Interviewer: The target is a DUF4911 domain-containing protein from Thermodesulfobacterium, possibly a single domain of it.

Target sequence: MRSGYFLVKVNPSQIAFFKFILEGYDHLSSLTILDPKSGLTKIYFYPKNLIFVNDLLEYLKEKLEIEILETSVSFN

Starting minibinder: MAERRPVVEIRQVRVGSRRRLILTVRADEAVEFLRGFKRLYGLRFLYAERDEDGRLAIVFALSPDREIAIAVPADDELEERLRAVAAEN

Co-folded model of the target and the binder:
Amino acid sequence: MRSGYFLVKVNPSQIAFFKFILEGYDHLSSLTILDPKSGLTKIYFYPKNLIFVNDLLEYLKEKLEIEILETSVSFN
Amino acid sequence: MAERRPVVEIRQVRVGSRRRLILTVRADEAVEFLRGFKRLYGLRFLYAERDEDGRLAIVFALSPDREIAIAVPADDELEERLRAVAAEN
């Protein structure tokens, strides 16, 4: 069960691209679009992938207009 | 049960020639978080120190030029516990 997530707001026009990039990494994460009009998304990941997903988001933050609103992770 | 949210903030800073990823964790979740983190990642513990904000930073080696720190707003009693957990083999 995935027990980590990032709540992320992304430019609505780039949601599909954002989702495509994240889900292009096999078994890394899963993105759910919560509100396509505002660009609100939730990215679920297994705790072992926390560092990699965070690094990817920080990289994409520099390339895209995204904002990380909330982070949660538990290791049991 | 209520959802647990041990990580409050993730930041990256420079410490000398190294980059440090900082995971700020709630005091009431810190011991279990640190144990789970160590078990899952298995990184080498370097040292613990108080940062400029008064948080206890428990620092691990991530790569030759990167560190990762678990930062906790810990009182003296919690600091003692966290230092002990950090030093466990």
């Amino acid at each position: 069960m995935r027990s980590g997530y990032f709540l992320v707001k992304v430019n609505p026009s780039q949601i599909a691209f954002f989702k495509f990039i994240l889900e292009g990494y096999d078994h890394l994460s899963s993105l759910t679009i919560l509100d396509p009009k505002s660009g609100l998304t939730k990215i679920y990941f297994y705790p072992k992938n926390l560092i990699f997903v965070n690094d990817l988001l920080e990289y994409l933050k520099e390339k895209l207009e995204i904002e990380i609103l909330e982070t949660s992770v538990s290791f049991n | 049960m209520a959802e647990r949210r041990p990580v409050v903030e993730i930041r990256q800073v420079r410490v000398g020639s190294r980059r440090r990823l900082i995971l700020t964790v709630r005091a009431d979740e810190a011991v279990e978080f640190l144990r789970g983190f160590k078990r899952l990642y298995g990184l080498r513990f370097l040292y613990a120190e108080r940062d400029e904000d008064g948080r206890l930073a428990i620092v691990f080696a991530l790569s030759p030029d990167r560190e990762i720190a678990i930062a906790v707003p810990a009182d003296d009693e919690l600091e003692e516990r966290l230092r002990a957990v950090a030093a466990e083999n």

Where is the site?

Designer: It spans a helix bearing L50, I51, N54 and D55, the preceding loop with P47 and K48, and a strand and tail from E70 to N76. Every structure and binding outcome here is a computer prediction, not a measurement.

Interviewer: Edits refer to the binder, and the baseline is the best design so far. Does Y41W leave binding intact?

Designer: No, it greatly impairs predicted binding. The binder's Y41, in its first helix, hydrogen bonds to the target backbone at P47, K48, L50 and I51. Tryptophan yields no reliable pose, plausibly because it is bulkier and lacks the hydroxyl.

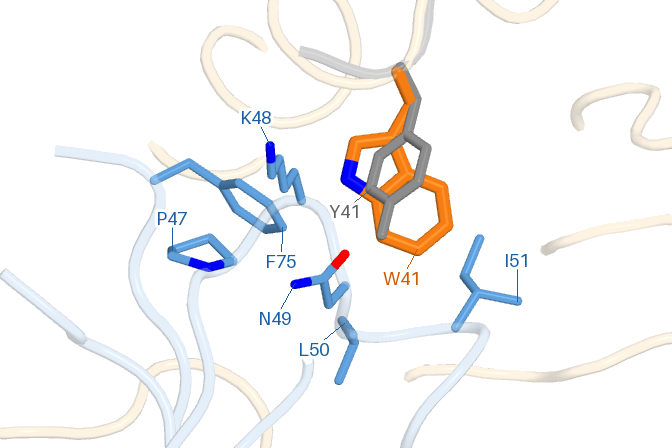
Y41W overlaid on the earlier pose near target P47 to I51 and F75, with the old side chain gray, the new orange and target residues blue. The close-ups each come from a single predicted structure, whose polar contacts are dashed; some don't hold up in repeat predictions, and the text doesn't count them.

Interviewer: Weaker or stronger: the binder with L40V?

Designer: Much stronger, as modelled, and it becomes the baseline. In the same helix, leucine rests against target P47, K48 and F75, and valine keeps the latter two. The shorter side chain may fit more comfortably, though the contacts hardly explain so large a gain.

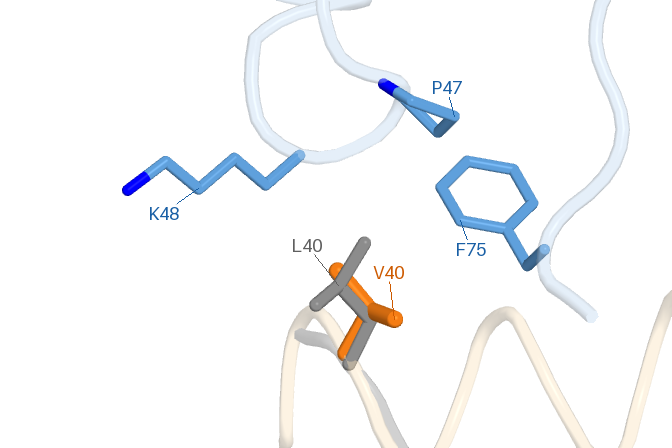
L40V beside target P47, K48 and F75.

Interviewer: Does the P6G+V40L variant show enhanced affinity over the baseline?

Designer: No, predicted affinity is diminished. Glycine in the binder's N-terminal loop only grazes target V73 and S74, where proline nestles, and binder R5 loses its salt bridge to E70. With the less favored leucine also back, glycine's own effect is unclear.

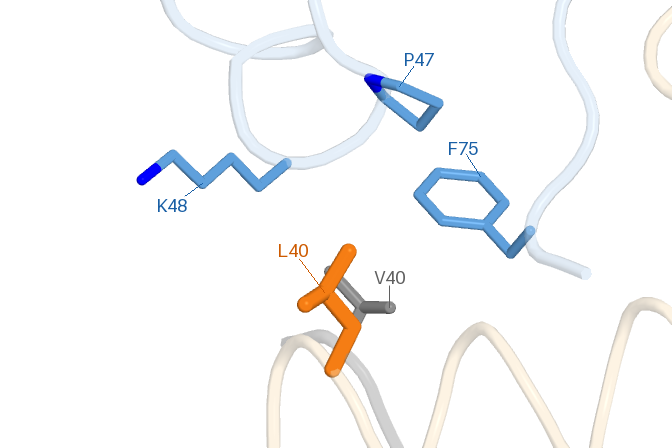
V40L beside target P47, K48 and F75.

Interviewer: Does E32S+V40L bind the target more tightly than the baseline?

Designer: No, modelled binding is far weaker. Serine in the first helix drops glutamate's hydrogen bond to target N76, and binder Y41 loses its bonds to L50 and I51 while regaining P47. Restoring leucine could account for the decline by itself.

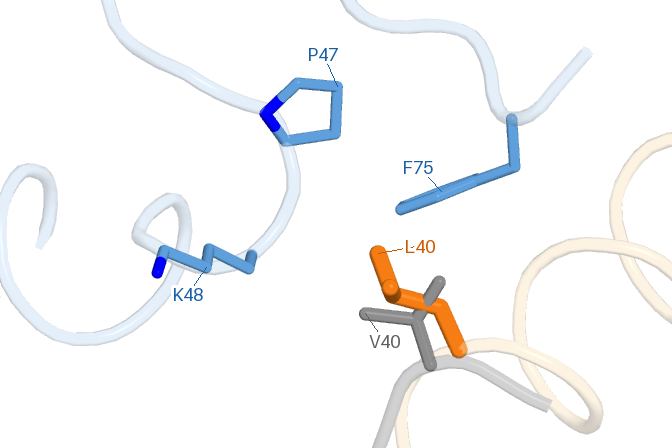
V40L with target P47, K48 and F75.

Interviewer: Does L21F+L23M preserve binding?

Designer: No, the prediction is much worse. On the binder's second strand, phenylalanine adds target N54 to the I51 contact, while methionine, like leucine, only brushes L50. Binder I10 and L62 lose touch with T71 and I51, so the added bulk may disturb nearby packing.

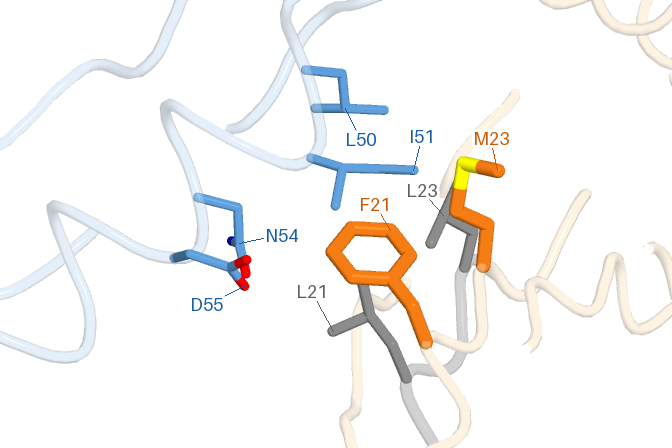
L21F+L23M facing target L50, I51, N54 and D55.

Interviewer: Weaker or stronger with P6F+V7L?

Designer: Stronger in the prediction, so both edits join the baseline. Binder F6 lies against target V73 and F75 and makes backbone hydrogen bonds with S72 and V73. Position 7 shifts from V73 to E70, and binder R5 gives up its salt bridge. The loop seems to pair better with the target strand, though neither edit can claim that alone.

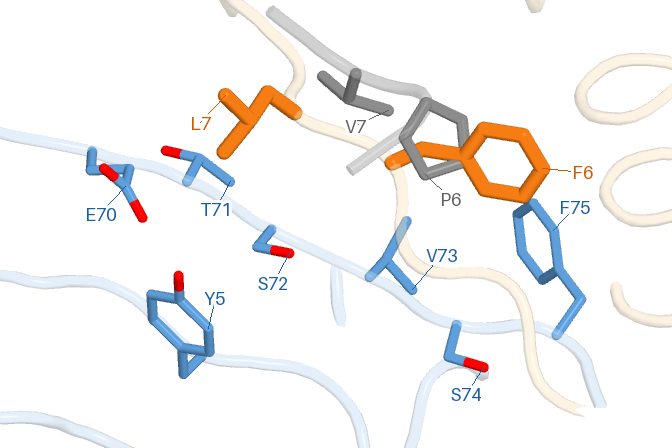
P6F+V7L along target E70 to F75.

Interviewer: Does F6Y+F33M enhance affinity?

Designer: No, computed affinity falls. Tyrosine keeps the packing on target V73 and F75 but loses the backbone bond to S72. Methionine, in the first helix, still meets F75, perhaps less snugly than a ring does. Either edit could be responsible.

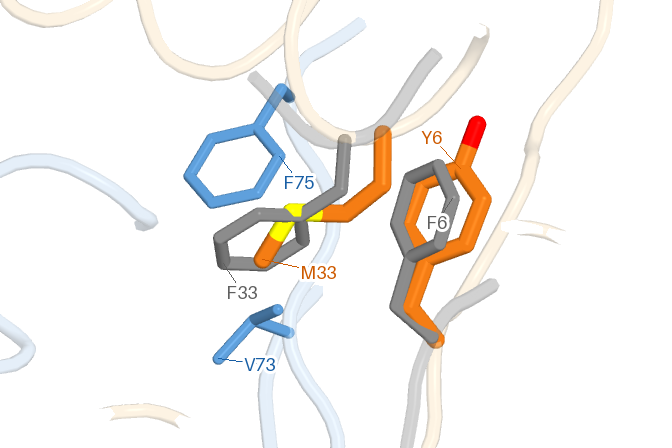
F6Y+F33M near target V73 and F75.

Interviewer: Does L23M+R66A bind more tightly?

Designer: No, it is predicted to bind more weakly. Methionine now sits against target L50, but alanine on the binder's fifth strand removes the salt bridge to D55. That lost charge pair is a plausible cause, although both variants carrying M23 fare poorly.

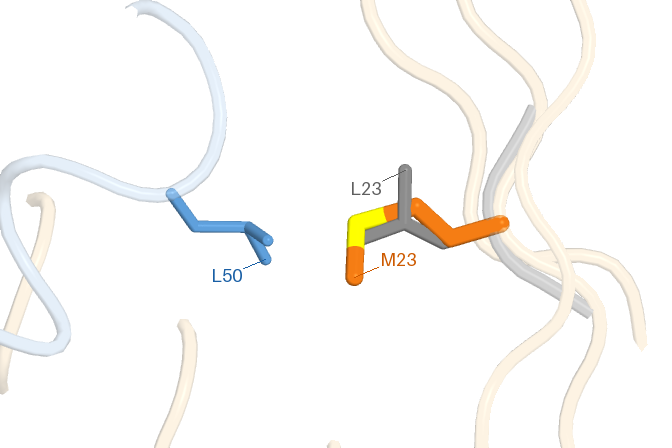
L23M beside target L50.

Interviewer: Is binding intact with Y41T?

Designer: No, modelled binding suffers. Tyrosine bonds to the target backbone at P47 and L50 and leans on K48 and I51, whereas threonine makes no lasting contact. It has a hydroxyl, but presumably lacks the reach.

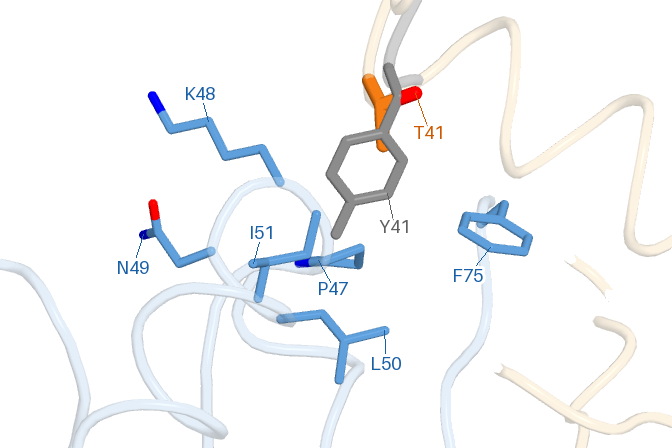
Y41T near target P47 to I51 and F75.

Interviewer: Is R5H weaker or stronger?

Designer: Neither, by prediction, so arginine stays. Histidine keeps this loop position's hydrogen bond to the target's S3 backbone and trades contacts with Y5 and S72 for S74. Arginine's long, charged side chain appears dispensable here.

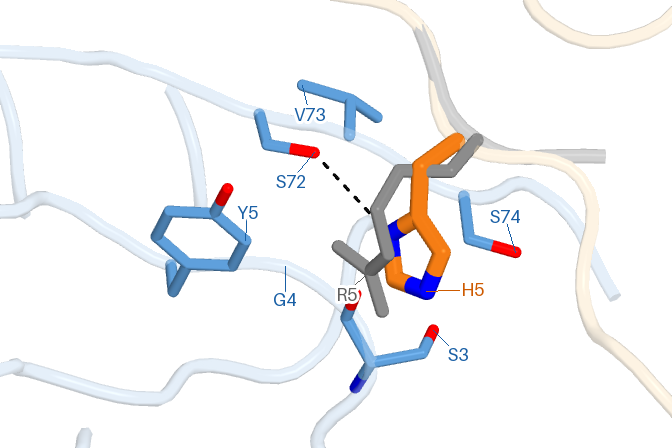
R5H among target S3, Y5, S72 and S74.

Interviewer: Does L23V+Y41A show enhanced affinity?

Designer: No, predicted affinity is sharply diminished, and no dependable pose emerges. Binder L23 only skims target L50, while alanine strips away Y41's ring and hydroxyl. The other edits at 41 point to that loss, though valine may contribute.

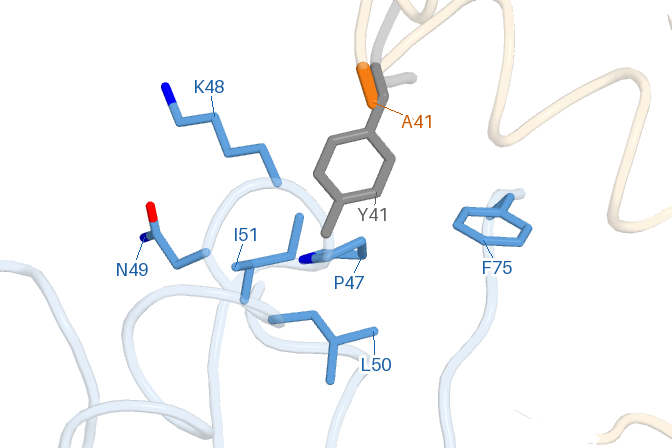
Y41A overlaid on the earlier pose near target P47 to I51 and F75.

Interviewer: Does L7R+I68V bind more tightly?

Designer: Yes, it is modelled as tighter and becomes the baseline. Arginine keeps leucine's contact with target E70 and adds a salt bridge, while valine on the fifth strand still touches I51. Pairing with that acidic side chain is the likelier explanation, but the edits come together.

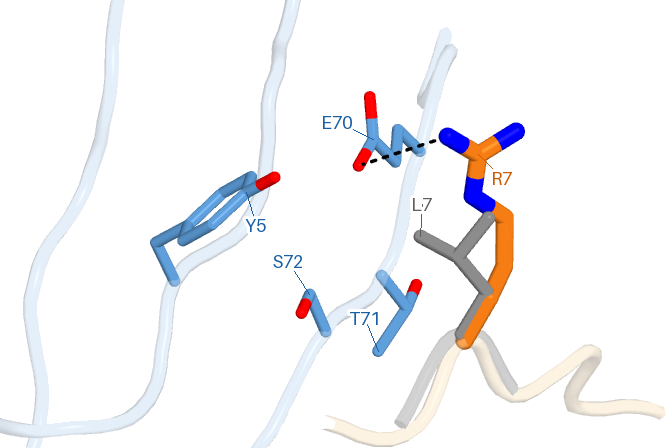
L7R near target Y5, E70, T71 and S72.

Interviewer: Does F6P+E77G leave binding intact?

Designer: Yes, essentially untouched in the prediction, and the baseline stands. Proline retains the backbone bonds to target S72 and V73, and contacts S74 in place of F75. Position 77, in the binder's second helix, stays off the interface. Backbone pairing may therefore matter more than the ring at 6.

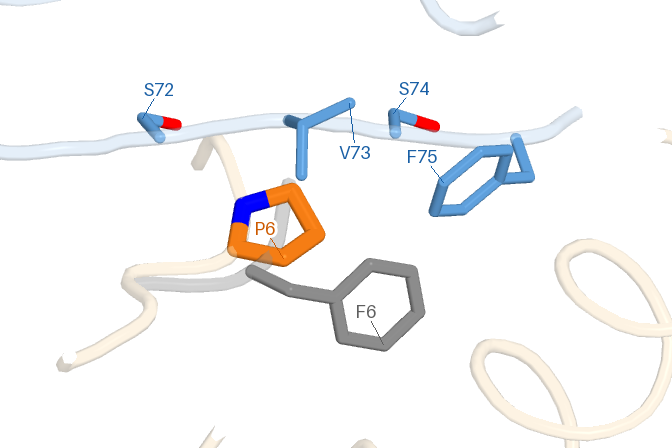
F6P along target S72 to F75.

Interviewer: Weaker or stronger with R39V?

Designer: Neither, as computed, so it is not kept. Arginine in the first helix hydrogen bonds to the target's F75 backbone, and valine makes no persistent contact. That bond apparently adds little.

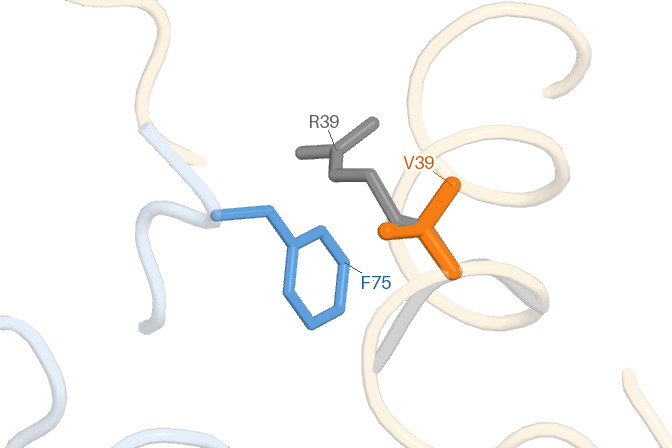
R39V near target F75.

Interviewer: Is affinity enhanced by L62Y?

Designer: No, predicted affinity is comparable, and leucine remains. Both side chains reach target I51 from the binder's fourth strand, suggesting room for a ring but no reward for it.

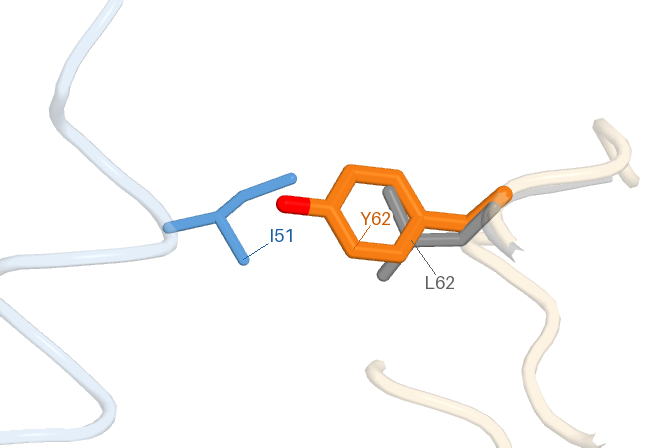
L62Y beside target I51.

Interviewer: Does R7M+L21M bind more tightly?

Designer: No, binding is expected to weaken. Binder M7 touches target E70 and S72 but cannot form the salt bridge. M21 adds N54 to its I51 contact, while binder V68 loses I51. Both the missing charge and the altered packing could matter.

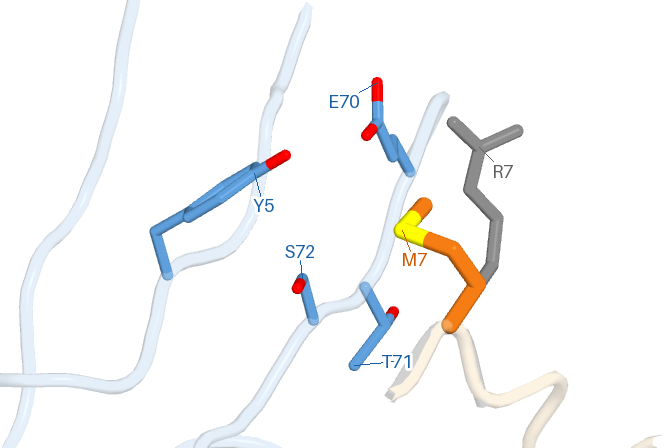
R7M near target Y5, E70, T71 and S72.

Interviewer: Does binding hold up with R7A+F33Y?

Designer: No, it is impaired in the prediction. Alanine gives up target E70 and scarcely reaches T71, while tyrosine keeps F75 and adds V73. Losing the salt bridge again coincides with a decline, though the new hydroxyl at 33 may share the blame.

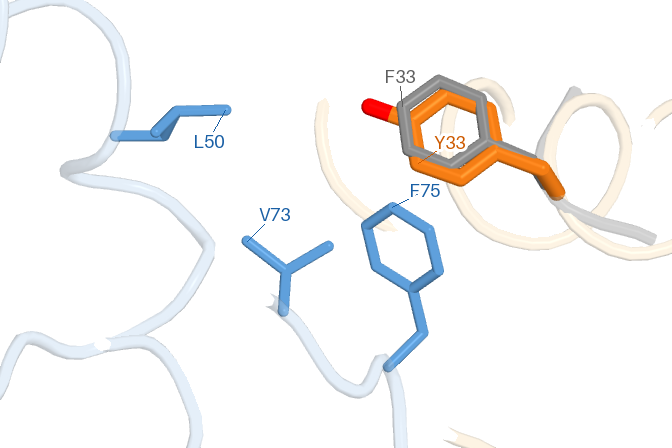
F33Y near target L50, V73 and F75.

Interviewer: Which design is best overall?

Designer: The one carrying P6F+V7R+L40V+I68V relative to the start. It is predicted to bind far better than the starting design, with a confidently modelled interface.

Final sequence: MAERRFRVEIRQVRVGSRRRLILTVRADEAVEFLRGFKRVYGLRFLYAERDEDGRLAIVFALSPDREVAIAVPADDELEERLRAVAAEN

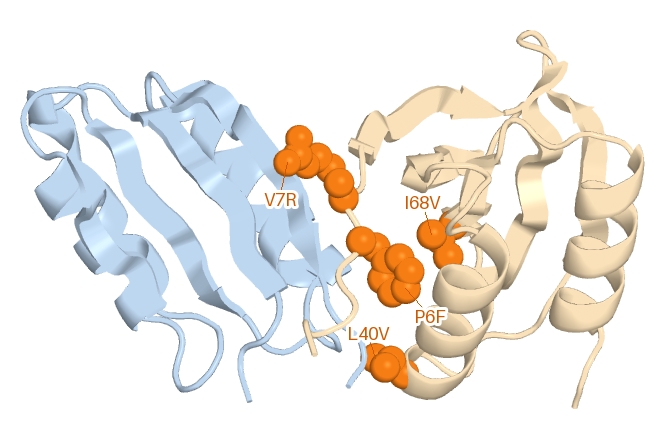
The final complex, with the target pale blue, the binder pale orange and side chains differing from the start as orange spheres.

Interviewer: What does this target want from a binder?

Designer: Most clearly, the predictions favor tyrosine at binder position 41, reaching the target backbone around K48 to I51, and compact valine at 40 beside K48 and F75. They also favor an N-terminal loop that pairs its backbone with target T71 to S74, with phenylalanine or proline at 6.

The best design surrounds target F75 with phenylalanines 33 and 37, and I51 with aliphatic residues at 21, 62 and 68. Arginines at 7 and 66, facing target E70 and D55, look worth keeping, though that evidence comes from paired edits. Binder positions 5, 39 and 62 tolerate the substitutions tried.

The predictions argue against replacing Y41 or restoring leucine at 40 and, more tentatively, against removing either salt bridge or adding bulk at 21 and 23.